Student: The target is a Bet v I/Major latex protein domain-containing protein from Dothideomycetes.

Target sequence: MPFPVLFAIDGSHRHEIMLVESTDSLKALNAKISSLAADSPNCQEFMSKYKKKGGAQHITEMKVRWSTAGREAKTWPATTTVTQDNLEAVLKMVEISGIGRDVLEVKLEAGEEEGKE

Starting antibody Fv, numbered sequentially along each chain: VH: EVQLVESGGGLVQPGGSLRLSCAASGFTFRGYDMNWVRQAPGKGLEWVGEISYKFNDYTTHYAESVKGRFTISRDDSKNSLYLQMNSLKTEDTAVYYCARLMGPSIRPRGRPGPVSPWGQGTTVTVSS VL: DIVMTQTPLSLSVTPGQPASISCKSSQSLWLSNNKYYLNWVLQKPGQSPQRLIYEGSSRSSGVPDRFSGSGSGTDFTLKISRVEAEDVGVYYCMQDLDPTTFGQGTKLEIK

Predicted complex (target, then binder):
């Protein structure tokens, strides 16, 4: 059953919301985030700085930022880097923790300008 | 301009091996998943396999028809994609394309849709 | 793997007439916001394949507006409102949810 997850592009003050399956692959999740980042007004603050270059960007890193509420900082990490191997566990943990508590953070690399026709 | 150029095709006997290469230029190769797609004579397109980019852990996936025999690799420092084909069968005879099918590419809003480049193909013939 | 089934496999059309190609997937291709992991690819005679439609209904750069993609869930359609001679080739639906798979192809010919 799909569930909502918040994500933010690094450097943005805004979160976007998307539906995920806990069994989504990194490739599938990457495609969902990439589509939303391109089109969503909630991503425009961060994405506007790439507008002038006209080039594509790609995701280079994803972390989950764990809420600190009710968690000991010494024993609970502030973030966990998402990999293909841990993705399902991360998504299940985000789901169990409750909606809007933990946030996926996505870092982009500004790509070289692709051909423009 | 975005270009993909395959090489390494040729004639090989059943049971043999062949290594295909794909040279990429005009885009940030390290940021995209890459694919091999083949087309047997007179037949449709058949996906062969993919290799993800670094963020996706360079994960590979293969069509069942080639699993265990073919290996995809990439070298981001050389902007190159490779297909190692072992234990070749006559049904592997095809034109092999290198393709950037659907990359996780984020383009500015209001721009034309993502480019999906394909190479011109290299021919592999497996025959006695 | 997600099986993609195209119908028809062959199509012969008088110039100026519409054409329609159906594609069914063995599971949902939903991505987000009326977007899907569904692409349409055209291979013209003697050429490499080129993408026409991505995310179910979005046209790629340089694709005429007579091409349109629609559908949802598991049922997708490519429509050509008025077929022209340059539209000859083989059309494939392609899903890229994971892993990539193609339909069998639909050969479009002009009468």
């Amino acid at each position: 059953m799909p569930f909502p997850v918040l994500f933010a592009i690094d450097g943005s003050h805004r979160h976007e919301i998307m539906l995920v399956e806990s069994t989504d692959s990194l490739k599938a999740l990457n495609a969902k985030i990439s589509s939303l980042a391109a089109d969503s007004p909630n991503c425009q603050e961060f994405m506007s700085k790439y507008k002038k270059k006209g080039g594509a960007q790609h995701i280079t890193e994803m972390k989950v930022r764990w809420s600190t509420a009710g968690r000991e900082a010494k024993t609970w990490p502030a973030t966990t880097t998402v990999t293909q191997d841990n993705l399902e566990a991360v998504l299940k943990m985000v789901e169990i923790s409750g909606i809007g508590r933990d946030v996926l953070e996505v870092k982009l690399e500004a790509g070289e300008e692709e051909g423009k026709e | 301009e975005v270009q993909l150029v395959e090489s390494g095709g040729g004639l090989v006997q059943p049971g043999g091996s062949l290594r295909l290469s794909c040279a990429a230029s005009g885009f940030t190769f390290r940021g995209y998943d890459m694919n091999w797609v083949r087309q047997a004579p007179g037949k449709g397109l058949e996906w062969v396999g993919e290799i993800s980019y670094k963020f996706n852990d360079y994960t590979t996936h293969y069509a069942e028809s080639v699993k265990g025999r073919f290996t995809i690799s990439r070298d981001d420092s050389k902007n190159s994609l490779y297909l190692q084909m072992n234990s070749l069968k006559t049904e592997d005879t095809a034109v092999y394309y290198c393709a950037r099918l659907m990359g996780p590419s984020i383009r500015p809003r209001g721009r034309p849709g993502p480019v999906s480049p394909w190479g011109q193909g290299t021919t592999v013939t497996v025959s006695s | 793997d997600i099986v993609m089934t195209q119908t028809p496999l062959s199509l012969s059309v008088t110039p100026g007439q519409p054409a329609s190609i159906s594609c069914k997937s063995s599971q949902s291709l939903w991505l987000s916001n009326n977007k899907y992991y569904l692409n349409w690819v055209l291979q013209k005679p003697g050429q490499s394949p080129q993408r026409l439609i991505y995310e179910g209904s979005s046209r790629s750069s340089g694709v005429p507006d007579r091409f349109s993609g629609s559908g949802s869930g598991t049922d997708f359609t490519l429509k050509i409102s008025r077929v022209e001679a340059e539209d000859v080739g083989v059309y494939y639906c392609m899903q890229d949810l994971d892993p990539t798979t193609f339909g069998q192809g639909t050969k479009l010919e002009i009468k």

Tutor: Every structure and every effect on binding here is computed, not measured.

Student: Heavy-chain Phe55 rests against target Leu26, Asn30 and Ile59 through Met62. Does the Phe55→Arg design hold on as well?

Tutor: No, it is predicted to hold far less well, and no reliable pose emerges. A charged side chain probably suits this partly hydrophobic patch poorly.

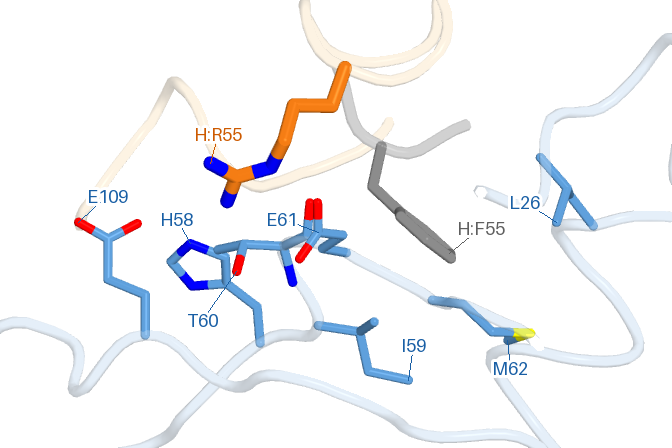
Heavy-chain Phe55→Arg laid onto the earlier pose, with the old side chain gray, the new one orange and target residues, including Leu26, Ile59 and Met62, blue. In every panel, a dashed line is a polar contact in that particular model; the discussion ignores those that don't recur across predictions.

Student: Heavy-chain Arg107 touches target Ala56. Would heavy-chain Phe55→Trp + Arg107→Trp be preferred over the start?

Tutor: No, the start is expected to bind better. Both tryptophans keep the old contacts, but the pose shifts and light-chain Lys35 loses its salt bridge to target Asp39. Extra bulk at either position may be responsible.

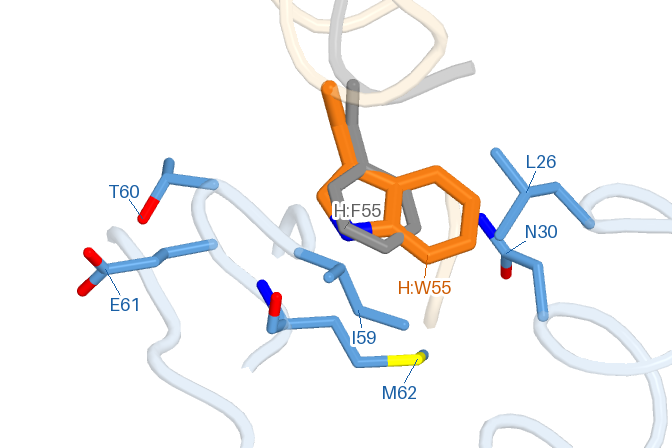
Heavy-chain Phe55→Trp beside target Leu26, Asn30 and Ile59 through Met62.

Student: Heavy-chain Tyr53 lies against target His58 and Ile59, hydrogen-bonding to Asn30 and the Ile59 backbone. Heavy-chain Arg111 bonds to the target's Gly54 backbone. Would Tyr53→Asn + Arg111→Val lose grip?

Tutor: Yes, its predicted grip loosens greatly, leaving no dependable pose. Asparagine lacks tyrosine's ring and reach, and valine's side chain cannot hydrogen-bond, so either could contribute.

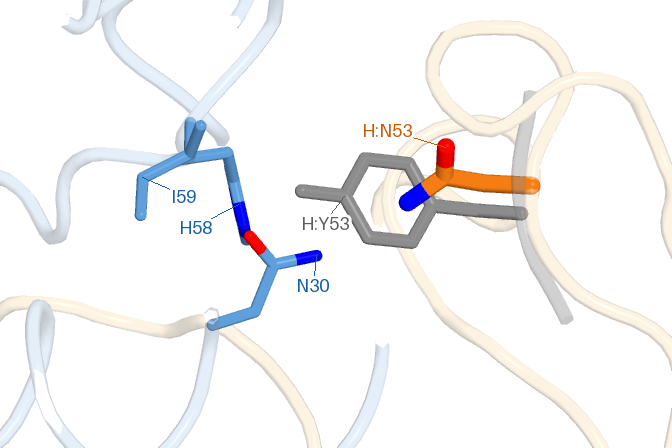
Heavy-chain Tyr53→Asn with target Asn30, His58 and Ile59.

Student: Light-chain Asp98 grazes target Ser25. Will heavy-chain Phe55→Arg + light-chain Asp98→Tyr engage more strongly?

Tutor: No, less strongly than the start, by prediction. Arg55 touches only target Glu61, Tyr98 meets target Ser25, and in the shifted pose heavy-chain Tyr53 loses its bond to target Asn30. Tyr98 seems to soften the arginine's cost without cancelling it.

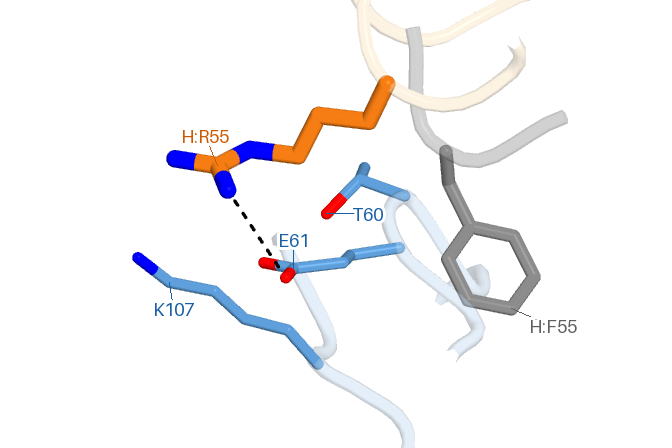
Heavy-chain Phe55→Arg near target Thr60, Glu61 and Lys107, with the old binder laid onto the new pose.

Student: Heavy-chain Met102 has no stable target contact. Does heavy-chain Phe55→Leu + Met102→Arg hold on as well?

Tutor: Yes, about as well in the model, so the start remains the current lead. Leu55 keeps the phenylalanine's contacts except target Leu26, suggesting the ring is dispensable. Arg102 sits near the like-charged target Lys27, which could mask a gain.

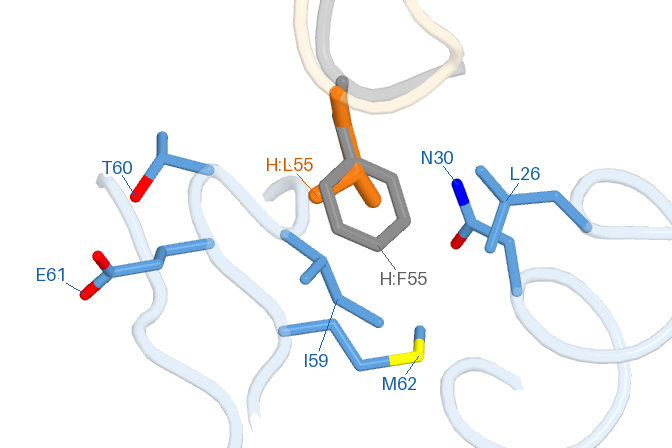
Heavy-chain Phe55→Leu with target Leu26, Asn30 and Ile59 through Met62.

Student: Heavy-chain Asp57 brushes target Thr83 and Gln84. Would heavy-chain Asp57→Ile + Arg107→Asp, which also changes the neighbor of target Ala56, be preferred?

Tutor: No, the current lead is predicted to bind far better, and this design has no trustworthy pose. Losing a polar group or reversing a charge might explain it, but the effects cannot be separated.

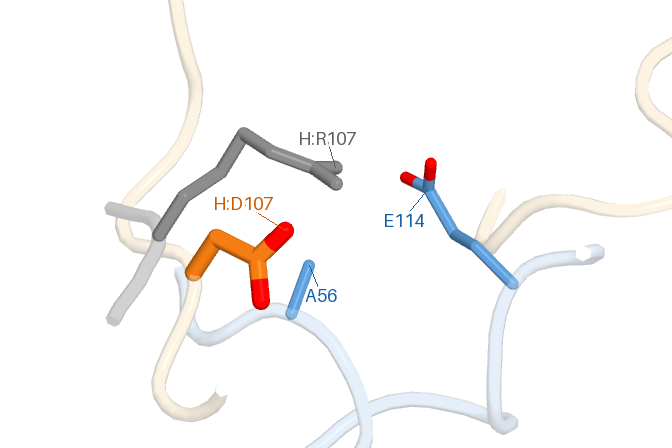
Heavy-chain Arg107→Asp with target Ala56 and Glu114.

Student: Heavy-chain Arg109 touches target Asp39 and hydrogen-bonds to its backbone. Would Arg109→Val lose grip?

Tutor: No, its computed grip tightens, making it the current lead. Val109 has no lasting contact, but heavy-chain Val2 and Phe27 now meet target Glu114, and the Phe27 backbone bonds to target Glu112. Local contacts don't explain the gain, which may be indirect.

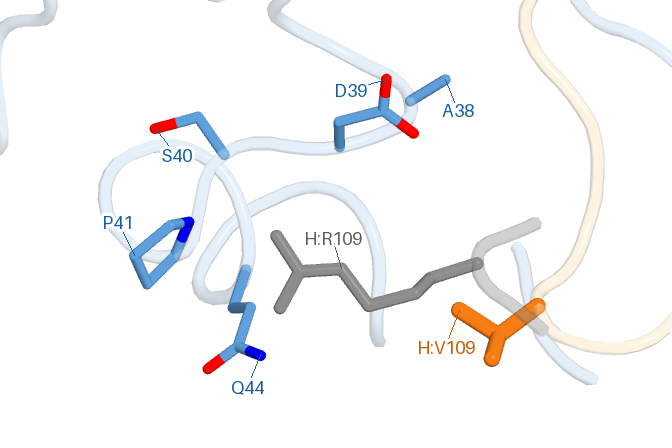
Heavy-chain Arg109→Val near target Ala38, Asp39 and Gln44.

Student: Heavy-chain Pro108 skims target Gly55, while heavy-chain Phe55 still covers its patch. Will Phe55→Ala + Pro108→Arg engage more strongly?

Tutor: Yes, the prediction is stronger, and both carry forward. Ala55 touches target Ile59 and Thr60, and Arg108 meets target Lys51. Heavy-chain Asn56 gains target Asn30, while heavy-chain Asp57 gains target Thr83 and a bond to the Gln84 backbone. Alanine may let its loop settle closer, though this pair alone cannot assign credit.

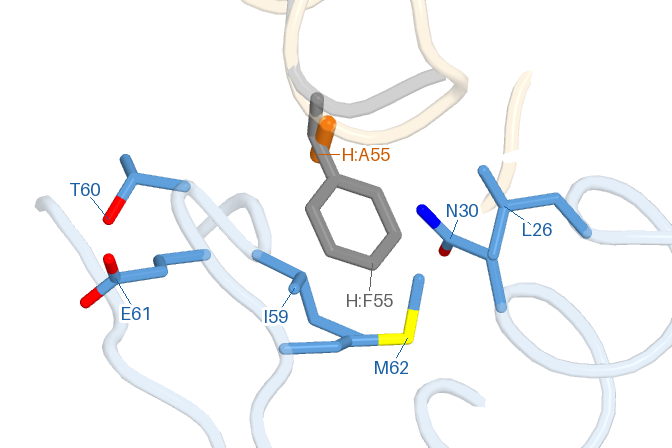
Heavy-chain Phe55→Ala with target Leu26, Asn30 and Ile59 through Met62.

Student: Heavy-chain Tyr53 still engages target Asn30, His58 and Ile59. Does Tyr53→Val hold on as well?

Tutor: No, its modelled hold is far weaker. Valine makes no consistent contact, the pose moves, and heavy-chain Asp33 loses its salt bridge to target Lys27. Tyrosine's long ring and hydroxyl probably anchor the loop, which also fits the asparagine result.

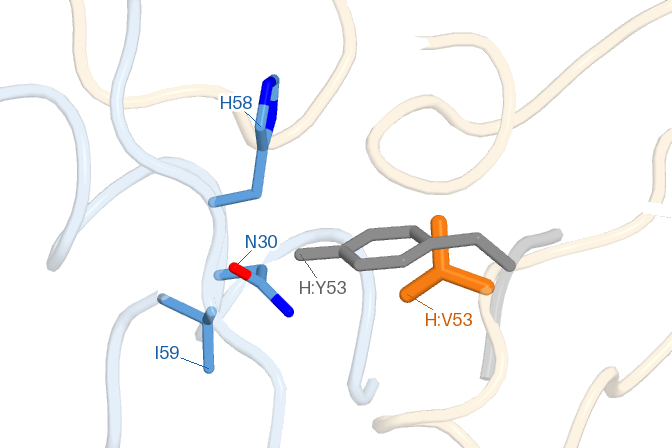
Heavy-chain Tyr53→Val with target Asn30, His58 and Ile59.

Student: Heavy-chain Arg108 touches target Lys51, and heavy-chain Val109 just reaches target Asp39. Would Arg108→Pro + Val109→Arg be preferred?

Tutor: No, neither design is predicted to bind better, so the current lead stays. Pro108 keeps target Lys51, and Arg109 forms a salt bridge with target Asp39. This design differs from the start only by heavy-chain Ala55, suggesting that alanine helps by itself.

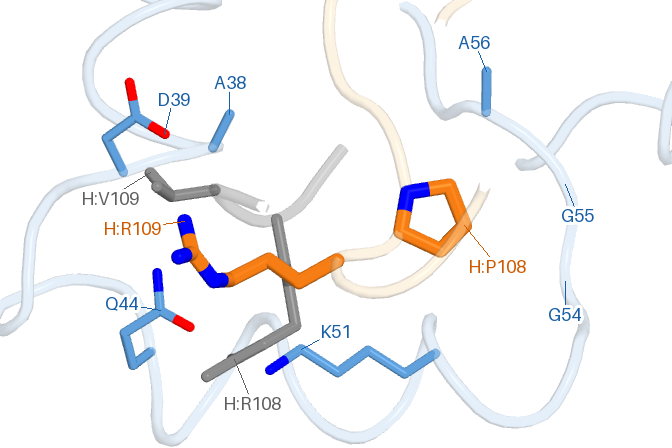
Heavy-chain Arg108→Pro + Val109→Arg near target Asp39 and Lys51, with the old binder laid onto the new pose.

Student: Light-chain Asn34 has no regular partner on the target. Would Asn34→Gly lose grip?

Tutor: No, its expected grip stays about the same. Glycine finds no partner either, so this side chain probably matters little. The current lead is unchanged.

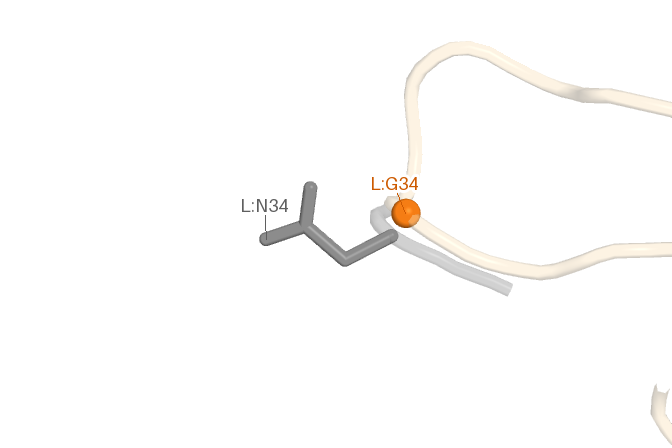
Light-chain Asn34→Gly, with no target residue close enough to draw.

Student: Light-chain Asn33 lightly contacts target Ser35. Will Asn33→Gln engage more strongly?

Tutor: No, about as strongly in the model, and it is not kept. Glutamine makes no stable contact. Light-chain Lys35 gains a bond to target Ser35 while heavy-chain Asp33 loses its bridge to target Lys27, perhaps an even trade.

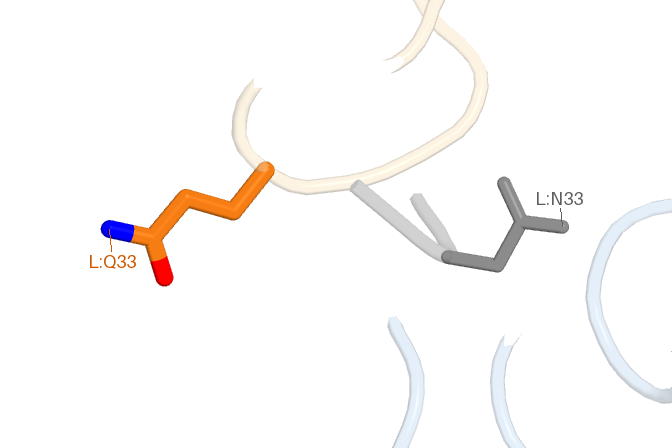
Light-chain Asn33→Gln, with the old binder laid onto the new pose and no target residue near enough to show.

Student: Heavy-chain Asn56 sits against target Lys27 and Asn30, hydrogen-bonding to the latter. Does Asn56→Arg hold on as well?

Tutor: No, it is predicted to hold far less well. Arginine touches both and target Leu26, but heavy-chain Asp33 loses its bridge to target Lys27, and heavy-chain Tyr53 its bond to target Asn30. A long, positive side chain probably disrupts this polar network.

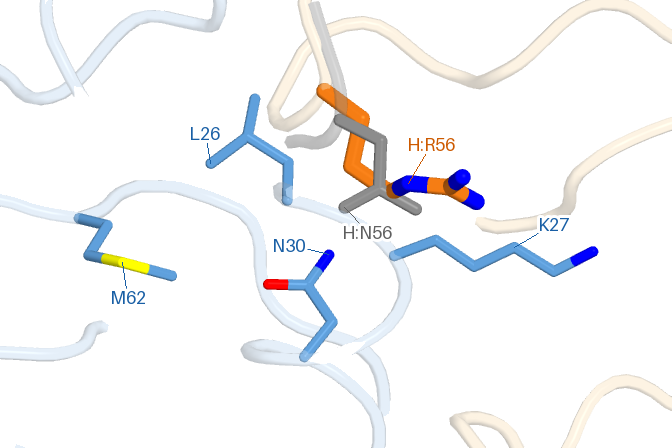
Heavy-chain Asn56→Arg among target Leu26, Lys27, Asn30 and Met62.

Student: Heavy-chain Arg108 and Val115 touch target Lys51 and Glu117, respectively. Would Arg108→Pro + Val115→Ile be preferred?

Tutor: No, computed binding is similar, so the current lead stands. Pro108 lies against target Gly54 and Gly55, and Ile115 keeps target Glu117. Both positions seem tolerant of these substitutions.

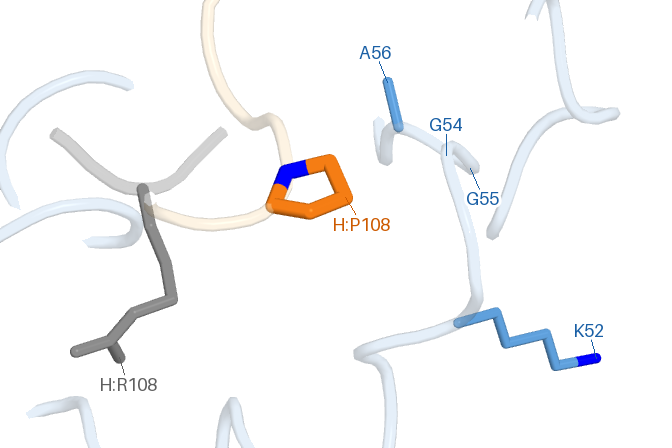
Heavy-chain Arg108→Pro near target Gly54, Gly55 and Ala56, with the old binder laid onto the new pose.

Student: Heavy-chain Gly31 and Val109 only graze target His58 and Asp39, respectively. Would Gly31→Tyr + Val109→Arg lose grip?

Tutor: No, predicted grip is about level, and neither is adopted. Tyr31 contacts target His58, Thr60 and Gly111 and bonds to Glu109, while heavy-chain Arg109 bridges to target Asp39. Heavy-chain Phe27 and Thr28 lose their bonds to target Glu112, possibly offsetting those gains.

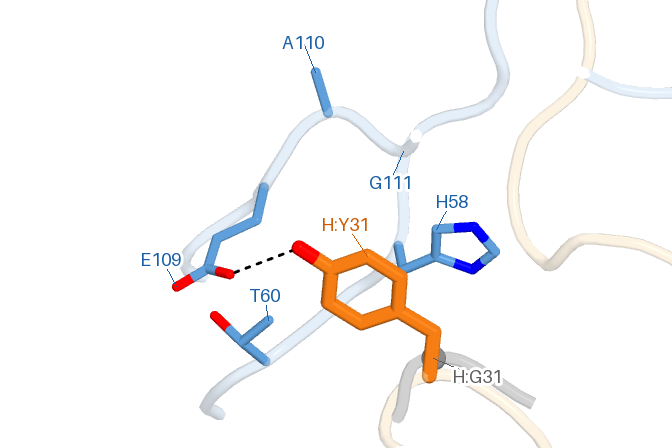
Heavy-chain Gly31→Tyr with target His58, Thr60, Glu109 and Gly111.

Student: Heavy-chain Ser105 brushes target Ser34, and light-chain Leu31 touches target Lys32. Will Ser105→Ala + Leu31→Phe engage more strongly?

Tutor: Yes, more strongly by prediction, and both are kept. Each new residue contacts target Ala31, and Phe31 retains target Lys32. Heavy-chain Arg107 gains a salt bridge to target Asp39, while heavy-chain Ile106 leaves target Ser34, Ala38 and Gln57. Nonpolar cover for the helix's alanine plausibly helps, but neither substitution is isolated.

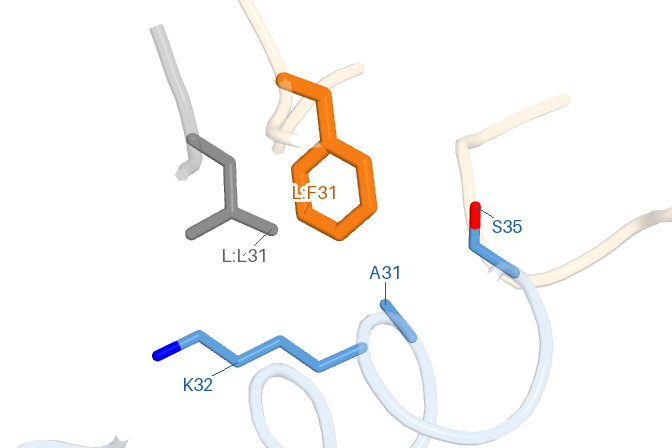
Light-chain Leu31→Phe with target Ala31, Lys32 and Ser35.

Student: Which design is best overall?

Tutor: The one with heavy-chain Phe55→Ala + Ser105→Ala + Pro108→Arg + Arg109→Val and light-chain Leu31→Phe. It has a confidently modelled interface and is predicted to bind far better than the start.

Its sequence: VH: EVQLVESGGGLVQPGGSLRLSCAASGFTFRGYDMNWVRQAPGKGLEWVGEISYKANDYTTHYAESVKGRFTISRDDSKNSLYLQMNSLKTEDTAVYYCARLMGPAIRRVGRPGPVSPWGQGTTVTVSS VL: DIVMTQTPLSLSVTPGQPASISCKSSQSLWFSNNKYYLNWVLQKPGQSPQRLIYEGSSRSSGVPDRFSGSGSGTDFTLKISRVEAEDVGVYYCMQDLDPTTFGQGTKLEIK

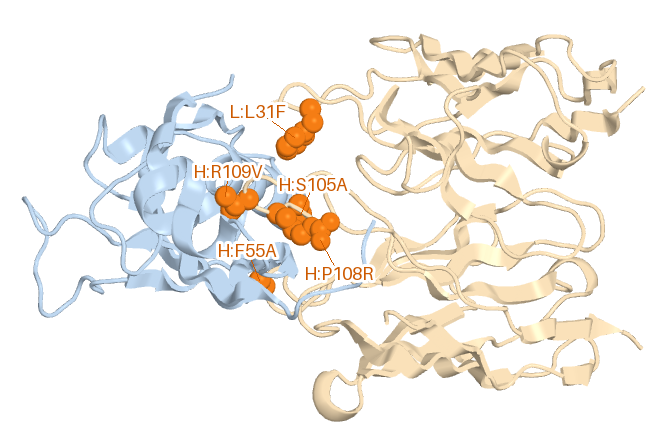
The whole final complex, with the target pale blue, the binder pale orange and side chains that differ from the start as orange spheres.

Student: What does this target want from a binder?

Tutor: The predictions favor heavy-chain Tyr53 and Asn56 hydrogen-bonding to target Asn30, with the tyrosine ring against target His58 and Ile59. Between them, they favor a small residue at heavy-chain position 55, even though it touches less. Nonpolar side chains at heavy-chain 105 and light-chain 31 are favored as a pair over target Ala31.

Complementary charges surround this core. Heavy-chain Asp33 and Glu50 and light-chain Asp98 pair with target Lys27, while heavy-chain arginines meet target Asp39, Glu109, Glu113, Glu114 and Glu117. Heavy-chain positions 108 and 109 look more forgiving once Ala55 is present.

The predictions argue against shortening heavy-chain Tyr53, placing arginine at heavy-chain 55 or 56, and adding contacts at the expense of the bonds around target Lys27 and Asn30.